# A nanobody against a bacterial MmcQ/YjbR family DNA-binding protein

The starting design, a 113-residue nanobody, sat against a largely helical face of this bacterial MmcQ/YjbR family protein. All structures and binding outcomes here were computed from models, not measured.

Target: MRRDFSKTEALMTSLRALCANLPGSEEYVMVHHPAFRVGKKPFAIAGLADTREEPTLTINLGPMMQGELLDDPRFVRSPYIGRHGWVTVQAKALKKVELQRLVLDSWRRVASKKHLKERDGDGIEER

Starting nanobody: QVQLQESGGGLVQPGGSLRLSCAASGTENFSFNMGWYRQAPGKERELVASISYDGTTKYAESVEGRFTISRDNVKNTLYLQMNSLKPEDTAMYYCRDFLRGSWGQGTQVTVSS

Modelled complex:
Amino acid sequence: MRRDFSKTEALMTSLRALCANLPGSEEYVMVHHPAFRVGKKPFAIAGLADTREEPTLTINLGPMMQGELLDDPRFVRSPYIGRHGWVTVQAKALKKVELQRLVLDSWRRVASKKHLKERDGDGIEER
Amino acid sequence: QVQLQESGGGLVQPGGSLRLSCAASGTENFSFNMGWYRQAPGKERELVASISYDGTTKYAESVEGRFTISRDNVKNTLYLQMNSLKPEDTAMYYCRDFLRGSWGQGTQVTVSS
């Protein structure tokens, strides 16, 4: 069944607004999914649950955070990439502030020192 | 970079209570999940309790019912309320940000019989 990407519109609107404030972020297509990366490293992937056609968010929070989140029934190990710290959650299961925090956390894991300073230090050198 | 500072430890008698606090330095918020670990002399660090951004908690079996983890997302502060303390709770207690993996210096809890 071909996925209907129109159902990800609200999620993508939220992600675009959030990522506009995350230095170095770039929207792109990752294996047929809308996604975001920084320094060519993906940190957020939008998709659809196959059987329910519900928007999903897939993020990499590392194995320690993944271990904690997998006890929450909203989160599952991501197919194919889950052993690398990726989790998947239906977007509607998240409050807005939860979505924002998870995406920010994922971006922080892959952002460079320069991008982290740009967000936190407004480009000011801290030497 | 997040620097974590634990406080609130001390010496108490068995059955006593302590409240530990952990604050993050700078402008960075705690990550989605935070936790308390402890390390007794000669033992490995162990997870005591964790809490997610939405308030969902988990506890080690040895402390369940006696300890309560909580977080204040406005103050960016993590707490561990420890009641009915036992000598086996004696340890250095550390807060940890599960995204970053770094540790604070810890705060000592000593329960002497």

Numbering is sequential along each chain, not by an antibody scheme. The binder's CDR1 laid Phe32 among the target's Met65, Leu69 and Leu102. CDR2 met target Glu68, Asp71 and Val97, while CDR3 covered target Leu61, Met64 and Met65. Every mutation below was made in the binder, and the contact partners named belong to the target.

## F30I, F32V and Y53F

Phe30's backbone hydrogen-bonded to target Arg101, Phe32 filled the patch around Leu69, and Tyr53 lay on Val97 and Arg101. The mutant complex was predicted to be far less stable than the starting one. No reliable pose emerged; valine may have been too small to replace Phe32.

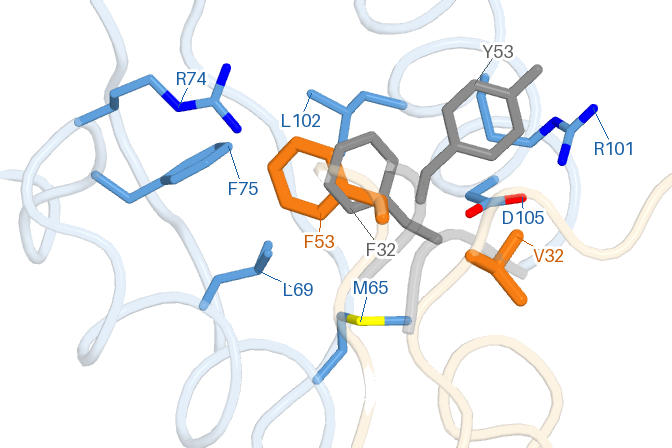
Y53F and F32V, overlaid on the earlier pose near target Met65, Leu69 and Arg101, with old side chains gray, new ones orange and target residues blue. Each close-up shows one of several predicted models, with close polar atoms joined by dashes; the text counts only contacts that most of the models share.

## F32H, N33F and Y53I

Phe32 and Tyr53 both touched target Arg101, while Asn33 rested on Met65 and Glu68. This mutant was expected to bind much less avidly than the start. Its placement was uncertain, but polar histidine plausibly suited Phe32's greasy surroundings poorly.

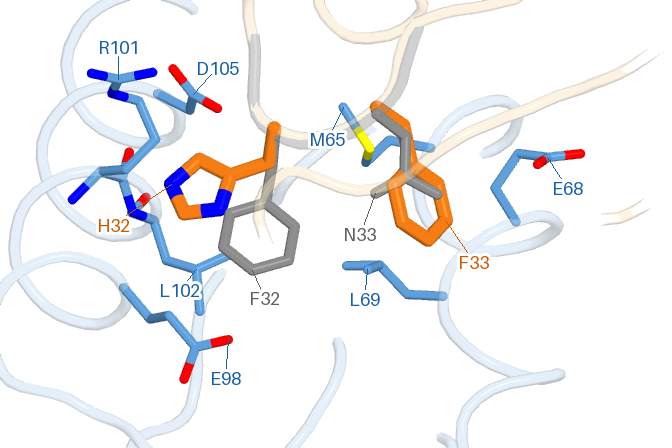
F32H and N33F, overlaid on the earlier pose near target Met65, Glu68 and Leu102.

## N33K, R96N and F98H

Asn33 touched target Met65 and Glu68, Arg96 touched Met64, and Phe98 spanned all three. The changes seemed to hurt predicted binding badly. The model found no convincing pose, perhaps because the methionines lost nonpolar cover.

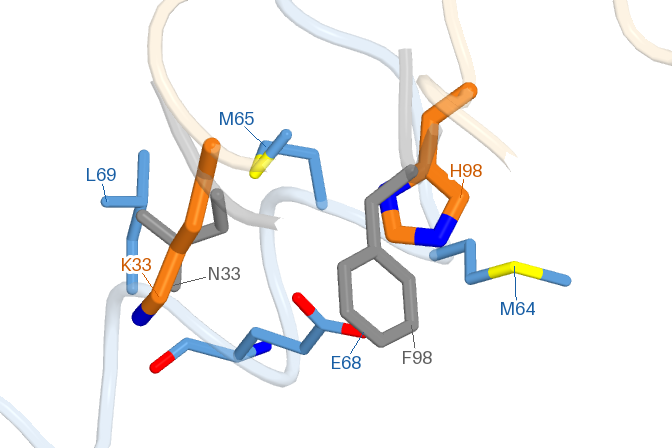
N33K and F98H beside target Met64, Met65 and Glu68.

## Y53F, D54S and G101E

Tyr53 lay on target Val97 and Arg101, Asp54 paired with Arg74 but sat near the like-charged Glu98, and Gly101 grazed Met64. These mutations were predicted to strengthen binding, and the mutant became the best design so far.

Phe53 added packing on target Glu98, Ser54 hydrogen-bonded to that residue, and the binder's Glu101 made no lasting contact. Replacing repulsion with a hydrogen bond probably outweighed the lost salt bridge, although no mutation was tested alone.

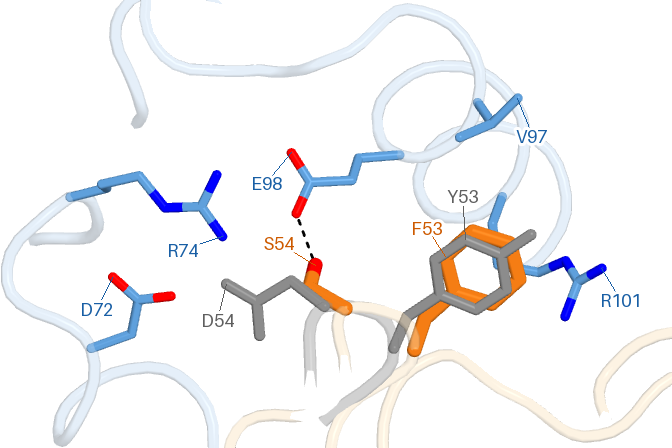
Y53F and D54S beside target Arg74, Val97, Glu98 and Arg101.

## S31N, S54P and F98Y

Ser31 brushed target Met65, Arg101 and Asp105, Ser54 bonded to Glu98, and Phe98 covered the methionines. Modelled binding was far weaker than for the best design so far, with no dependable pose. Proline cannot donate serine's hydrogen bond, and tyrosine may have buried a hydroxyl unfavorably.

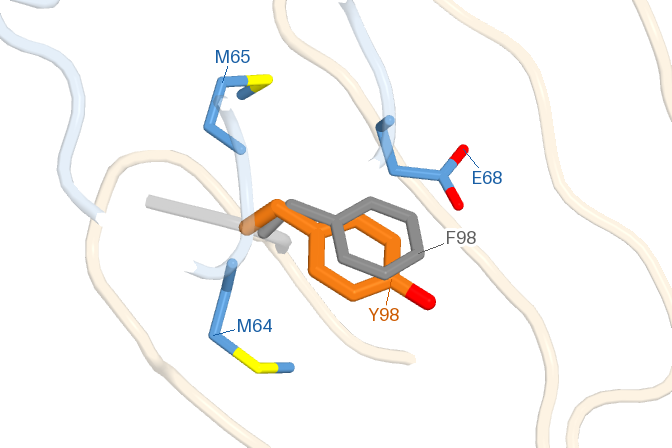
F98Y, overlaid on the earlier pose near target Met64, Met65 and Glu68.

## N29D and F53E

Asn29 leaned on target Arg101, and Phe53 on Val97, Glu98 and Arg101. Following these mutations, the computed complex was much less stable and its geometry unresolved. Glutamate at 53 may have sacrificed packing while bringing negative charge back beside target Glu98.

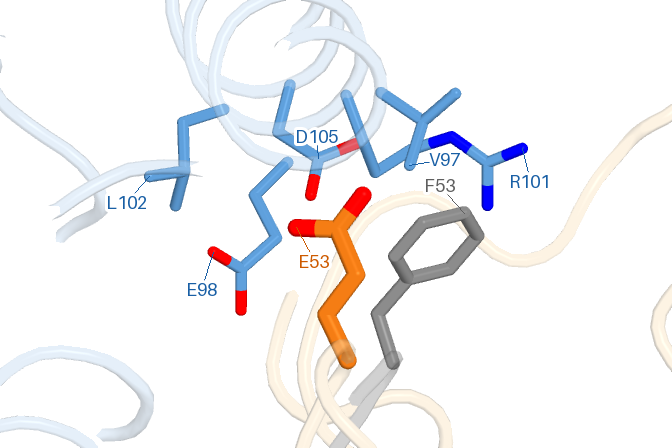
F53E, overlaid on the earlier pose near target Val97, Glu98 and Arg101.

## F32Y and S50D

Phe32 nestled against target Leu69 and Leu102, and Ser50 hydrogen-bonded to Glu68. The mutant was expected to bind far less avidly and could not be placed reliably. An added hydroxyl might have crowded the leucines, and aspartate would likely repel Glu68.

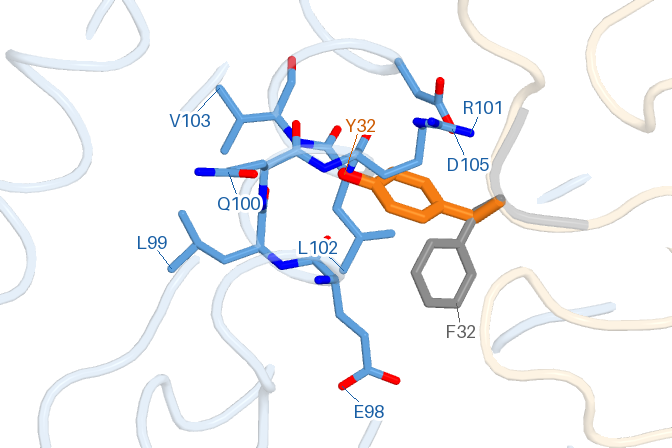
F32Y, overlaid on the earlier pose near target Glu98, Arg101 and Leu102.

## S50I and S54R

These serines hydrogen-bonded to target Glu68 and Glu98, respectively. Replacing them appeared very damaging to predicted binding, and no clear pose remained. Arginine could in principle pair with glutamate, so added bulk at either site seemed a likelier problem than charge.

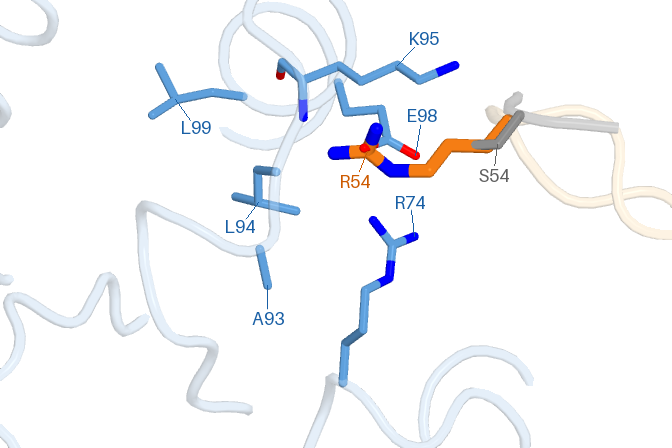
S54R, overlaid on the earlier pose near target Arg74, Lys95 and Glu98.

## N33L, F53Y and K58F

Asn33 touched target Met65 and Glu68, Phe53 lay along Val97 and Arg101, and Lys58 formed salt bridges to Glu68 and Asp71. The combination was predicted to weaken binding sharply, leaving the pose undefined. Losing lysine's charge beside those acids was a plausible cause.

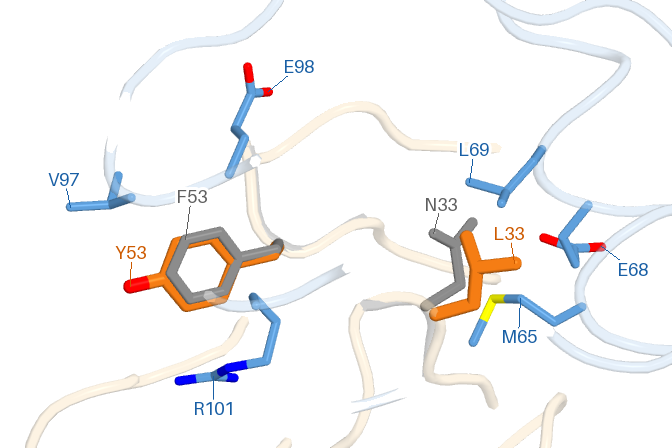
F53Y and N33L, overlaid on the earlier pose near target Met65, Glu68 and Val97.

## N33Y and R100L

Asn33 rested on target Met65 and Glu68. Arg100, near the like-charged Arg108 at the start, now had no persistent contact. This mutant bound more strongly in the model and became the best design so far.

Tyr33 reached further, to target Leu69, while Leu100 grazed Arg108. The binder's Leu99 gained packing on Met65 and Arg108, although Asn29 loosened from Arg101 and Phe53 from Glu98. Broader nonpolar contact and less positive charge near the target's arginines may both have helped.

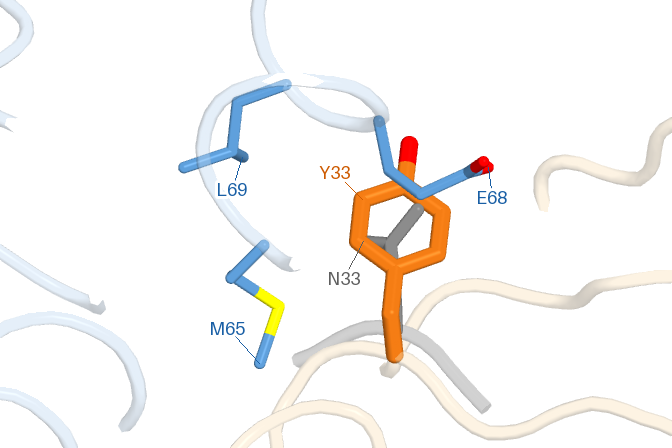
N33Y beside target Met65, Glu68 and Leu69.

## S50D, L99N and L100F

Ser50 bonded to target Glu68, Leu99 sat among Leu61, Met65, Asp105, Arg108 and Arg109, and Leu100 skimmed Arg108. The resulting complex was computed to be far less stable.

Asp50 faced the like charge of Glu68, Asn99 traded its packing for a hydrogen bond to Asp105's backbone, and Phe100 still only skimmed Arg108. Phe32 also lost Met65. Repulsion and lost packing probably combined.

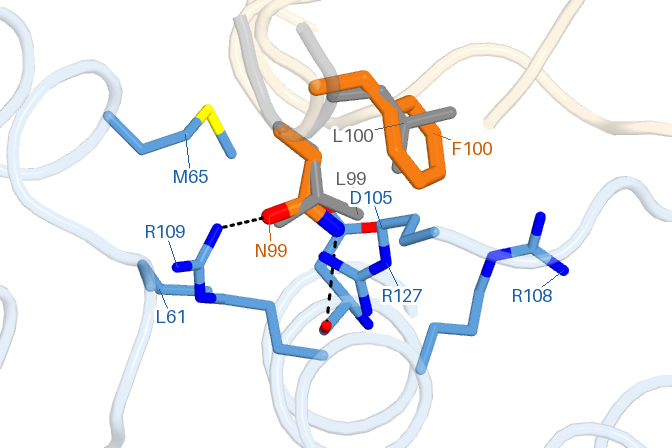
L99N and L100F beside target Leu61, Asp105 and Arg108.

## S31G, K58Q and L99S

Ser31 lightly touched target Met65, Asp105 and Arg108, Lys58 paired with Glu68 and Asp71, and Leu99 covered Leu61 and Met65. Predicted avidity fell far below that of the best design so far, without a trustworthy pose. Losing both lysine's charge and leucine's bulk could explain this.

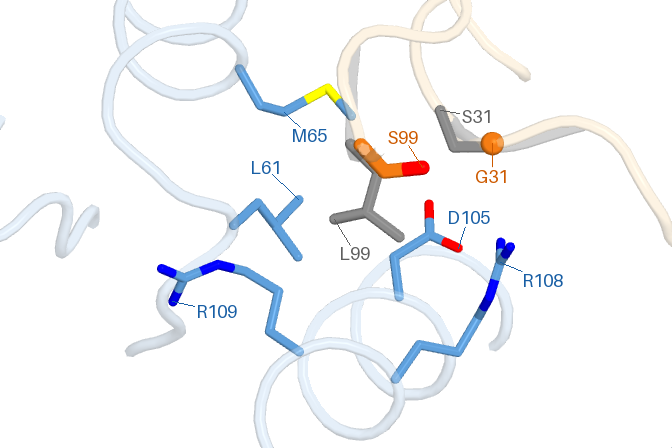
L99S and S31G, overlaid on the earlier pose near target Leu61, Met65 and Asp105.

## N29S, F30L and S54G

Asn29 grazed target Arg101 and Arg108, Phe30's backbone bonded to Arg101, and Ser54 bonded to Glu98. The changes seemed to do little to predicted binding and were not kept.

Ser29 gained a hydrogen bond to Arg101, while Leu30 and Gly54 only brushed their partners. Gains and losses may have cancelled, and Ser54's bond appeared dispensable in this combination.

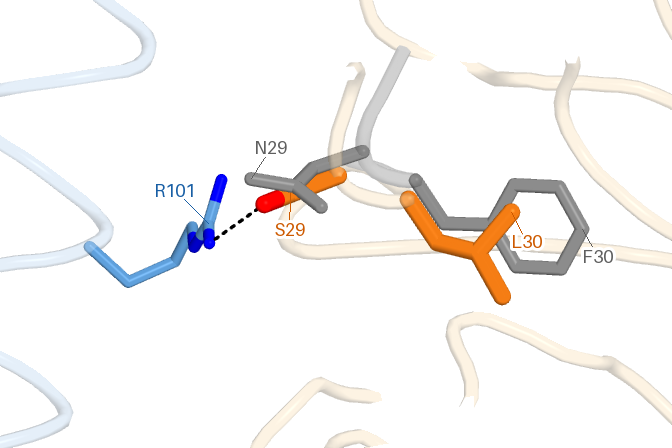
N29S and F30L beside target Arg101.

## F30Y, S31Y and L99I

Phe30's backbone held target Arg101, Ser31 skirted Met65 and Asp105, and Leu99 lay between Leu61 and Arg109. The mutations were predicted to weaken binding greatly, and no firm pose emerged. Tyrosine may have been too large at 31, or isoleucine's branching wrong at 99.

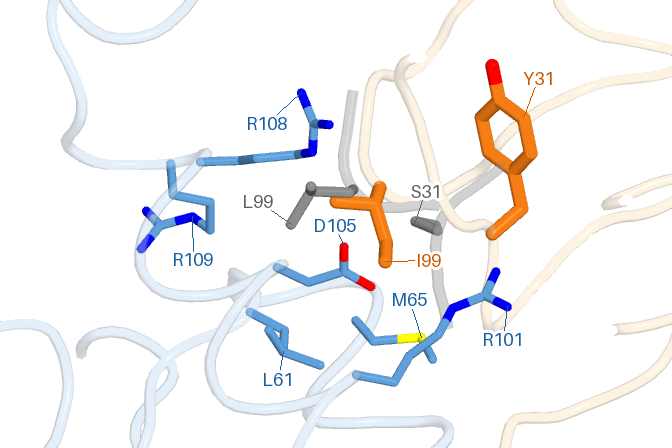
L99I and S31Y beside target Leu61, Met65 and Asp105.

## N29T, F53Y and L99P

Asn29 brushed target Arg101 and Arg108, Phe53 covered Val97 and Arg101, and Leu99 packed around Leu61. The mutant bound far more weakly in the model, with no settled orientation. Proline probably could not match leucine's reach and may have distorted CDR3.

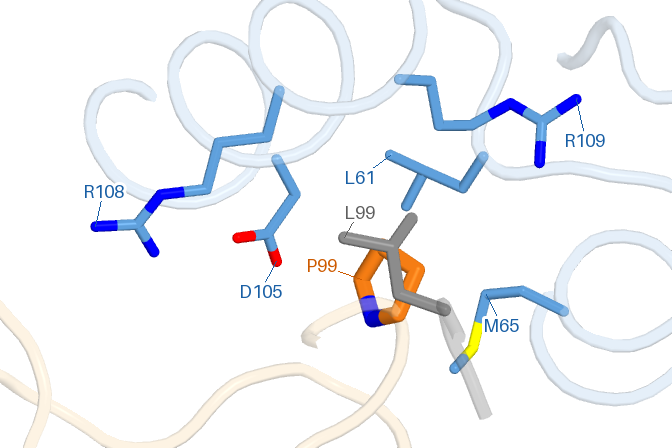
L99P beside target Leu61, Met65 and Arg109.

## F53S and L99Y

Phe53 rested on target Val97 and Arg101, and Leu99 against Leu61 and Met65. Following these mutations, the predicted complex was much less stable and its pose unreliable. Serine likely left Val97 uncovered, while tyrosine may have overfilled leucine's place.

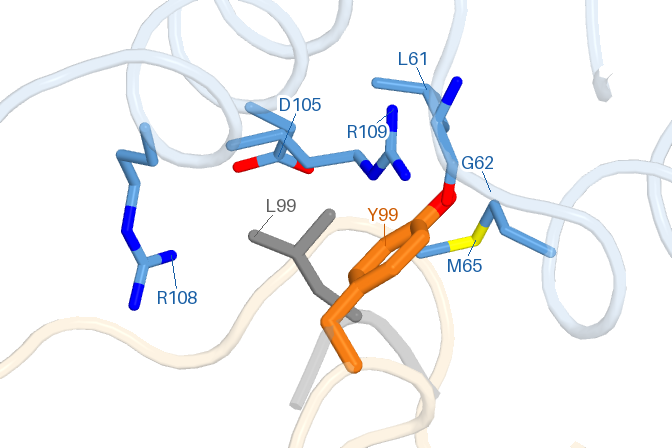
L99Y, overlaid on the earlier pose near target Leu61, Met65 and Arg108.

## E28S, F30L and Y33L

Glu28 paired with target Arg108 but lay near the like-charged Asp120, Phe30's backbone bonded to Arg101, and Tyr33 covered Met65, Glu68 and Leu69. This mutant was expected to bind more avidly, and all three mutations were kept.

Ser28 only grazed Asp120, Leu30 retained the backbone bond, and Leu33 packed on Met65 and Glu68. Asn29 regained Arg101, while Ser50 lost its bond to Glu68. Relief of repulsion may have helped, though the contacts did not fully explain the gain. Leu33's presence here suggested that K58F or F53Y lay behind the earlier loss with N33L.

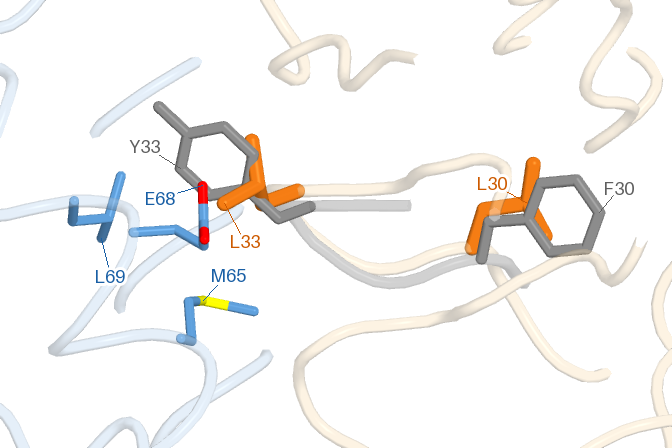
Y33L and F30L, shown with target Met65, Glu68 and Leu69.

## What this target wants

That last mutant was the best overall, with a confidently modelled interface and far stronger predicted binding than the start. It carried E28S, F30L, N33L, Y53F, D54S, R100L and G101E.

Final nanobody: QVQLQESGGGLVQPGGSLRLSCAASGTSNLSFLMGWYRQAPGKERELVASISFSGTTKYAESVEGRFTISRDNVKNTLYLQMNSLKPEDTAMYYCRDFLLESWGQGTQVTVSS

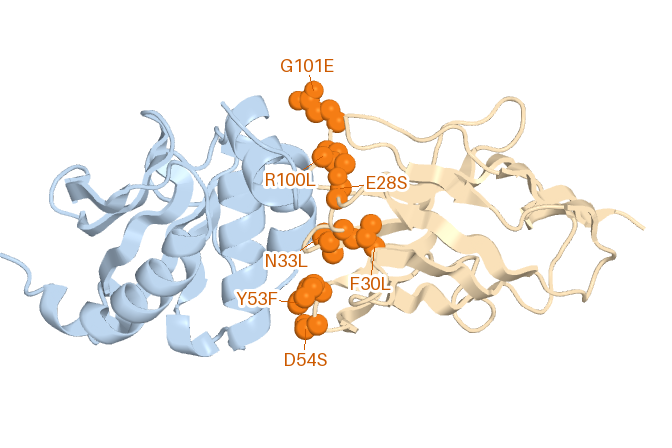
The whole final complex, with the target pale blue, the binder pale orange and side chains that differ from the start as orange spheres.

The predictions favored a nonpolar core: binder Phe32 against target Met65, Leu69 and Leu102, Phe98 over Met64 and Met65, and Leu99 against Leu61 and Met65. Every mutant that altered one of these fared far worse, even with conservative replacements, though always alongside other mutations.

Around that core, the models favored leucine or tyrosine at binder position 33, phenylalanine at 53 over target Val97 and Arg101, and lysine at 58 facing Asp71. Small, neutral residues suited positions 28, 31, 50 and 54, while position 30 bonded through its backbone and accepted leucine. The predictions argued against acidic side chains near target Glu68, Glu98 or Asp120, even where they also made a salt bridge, and against polar or differently shaped residues in the core.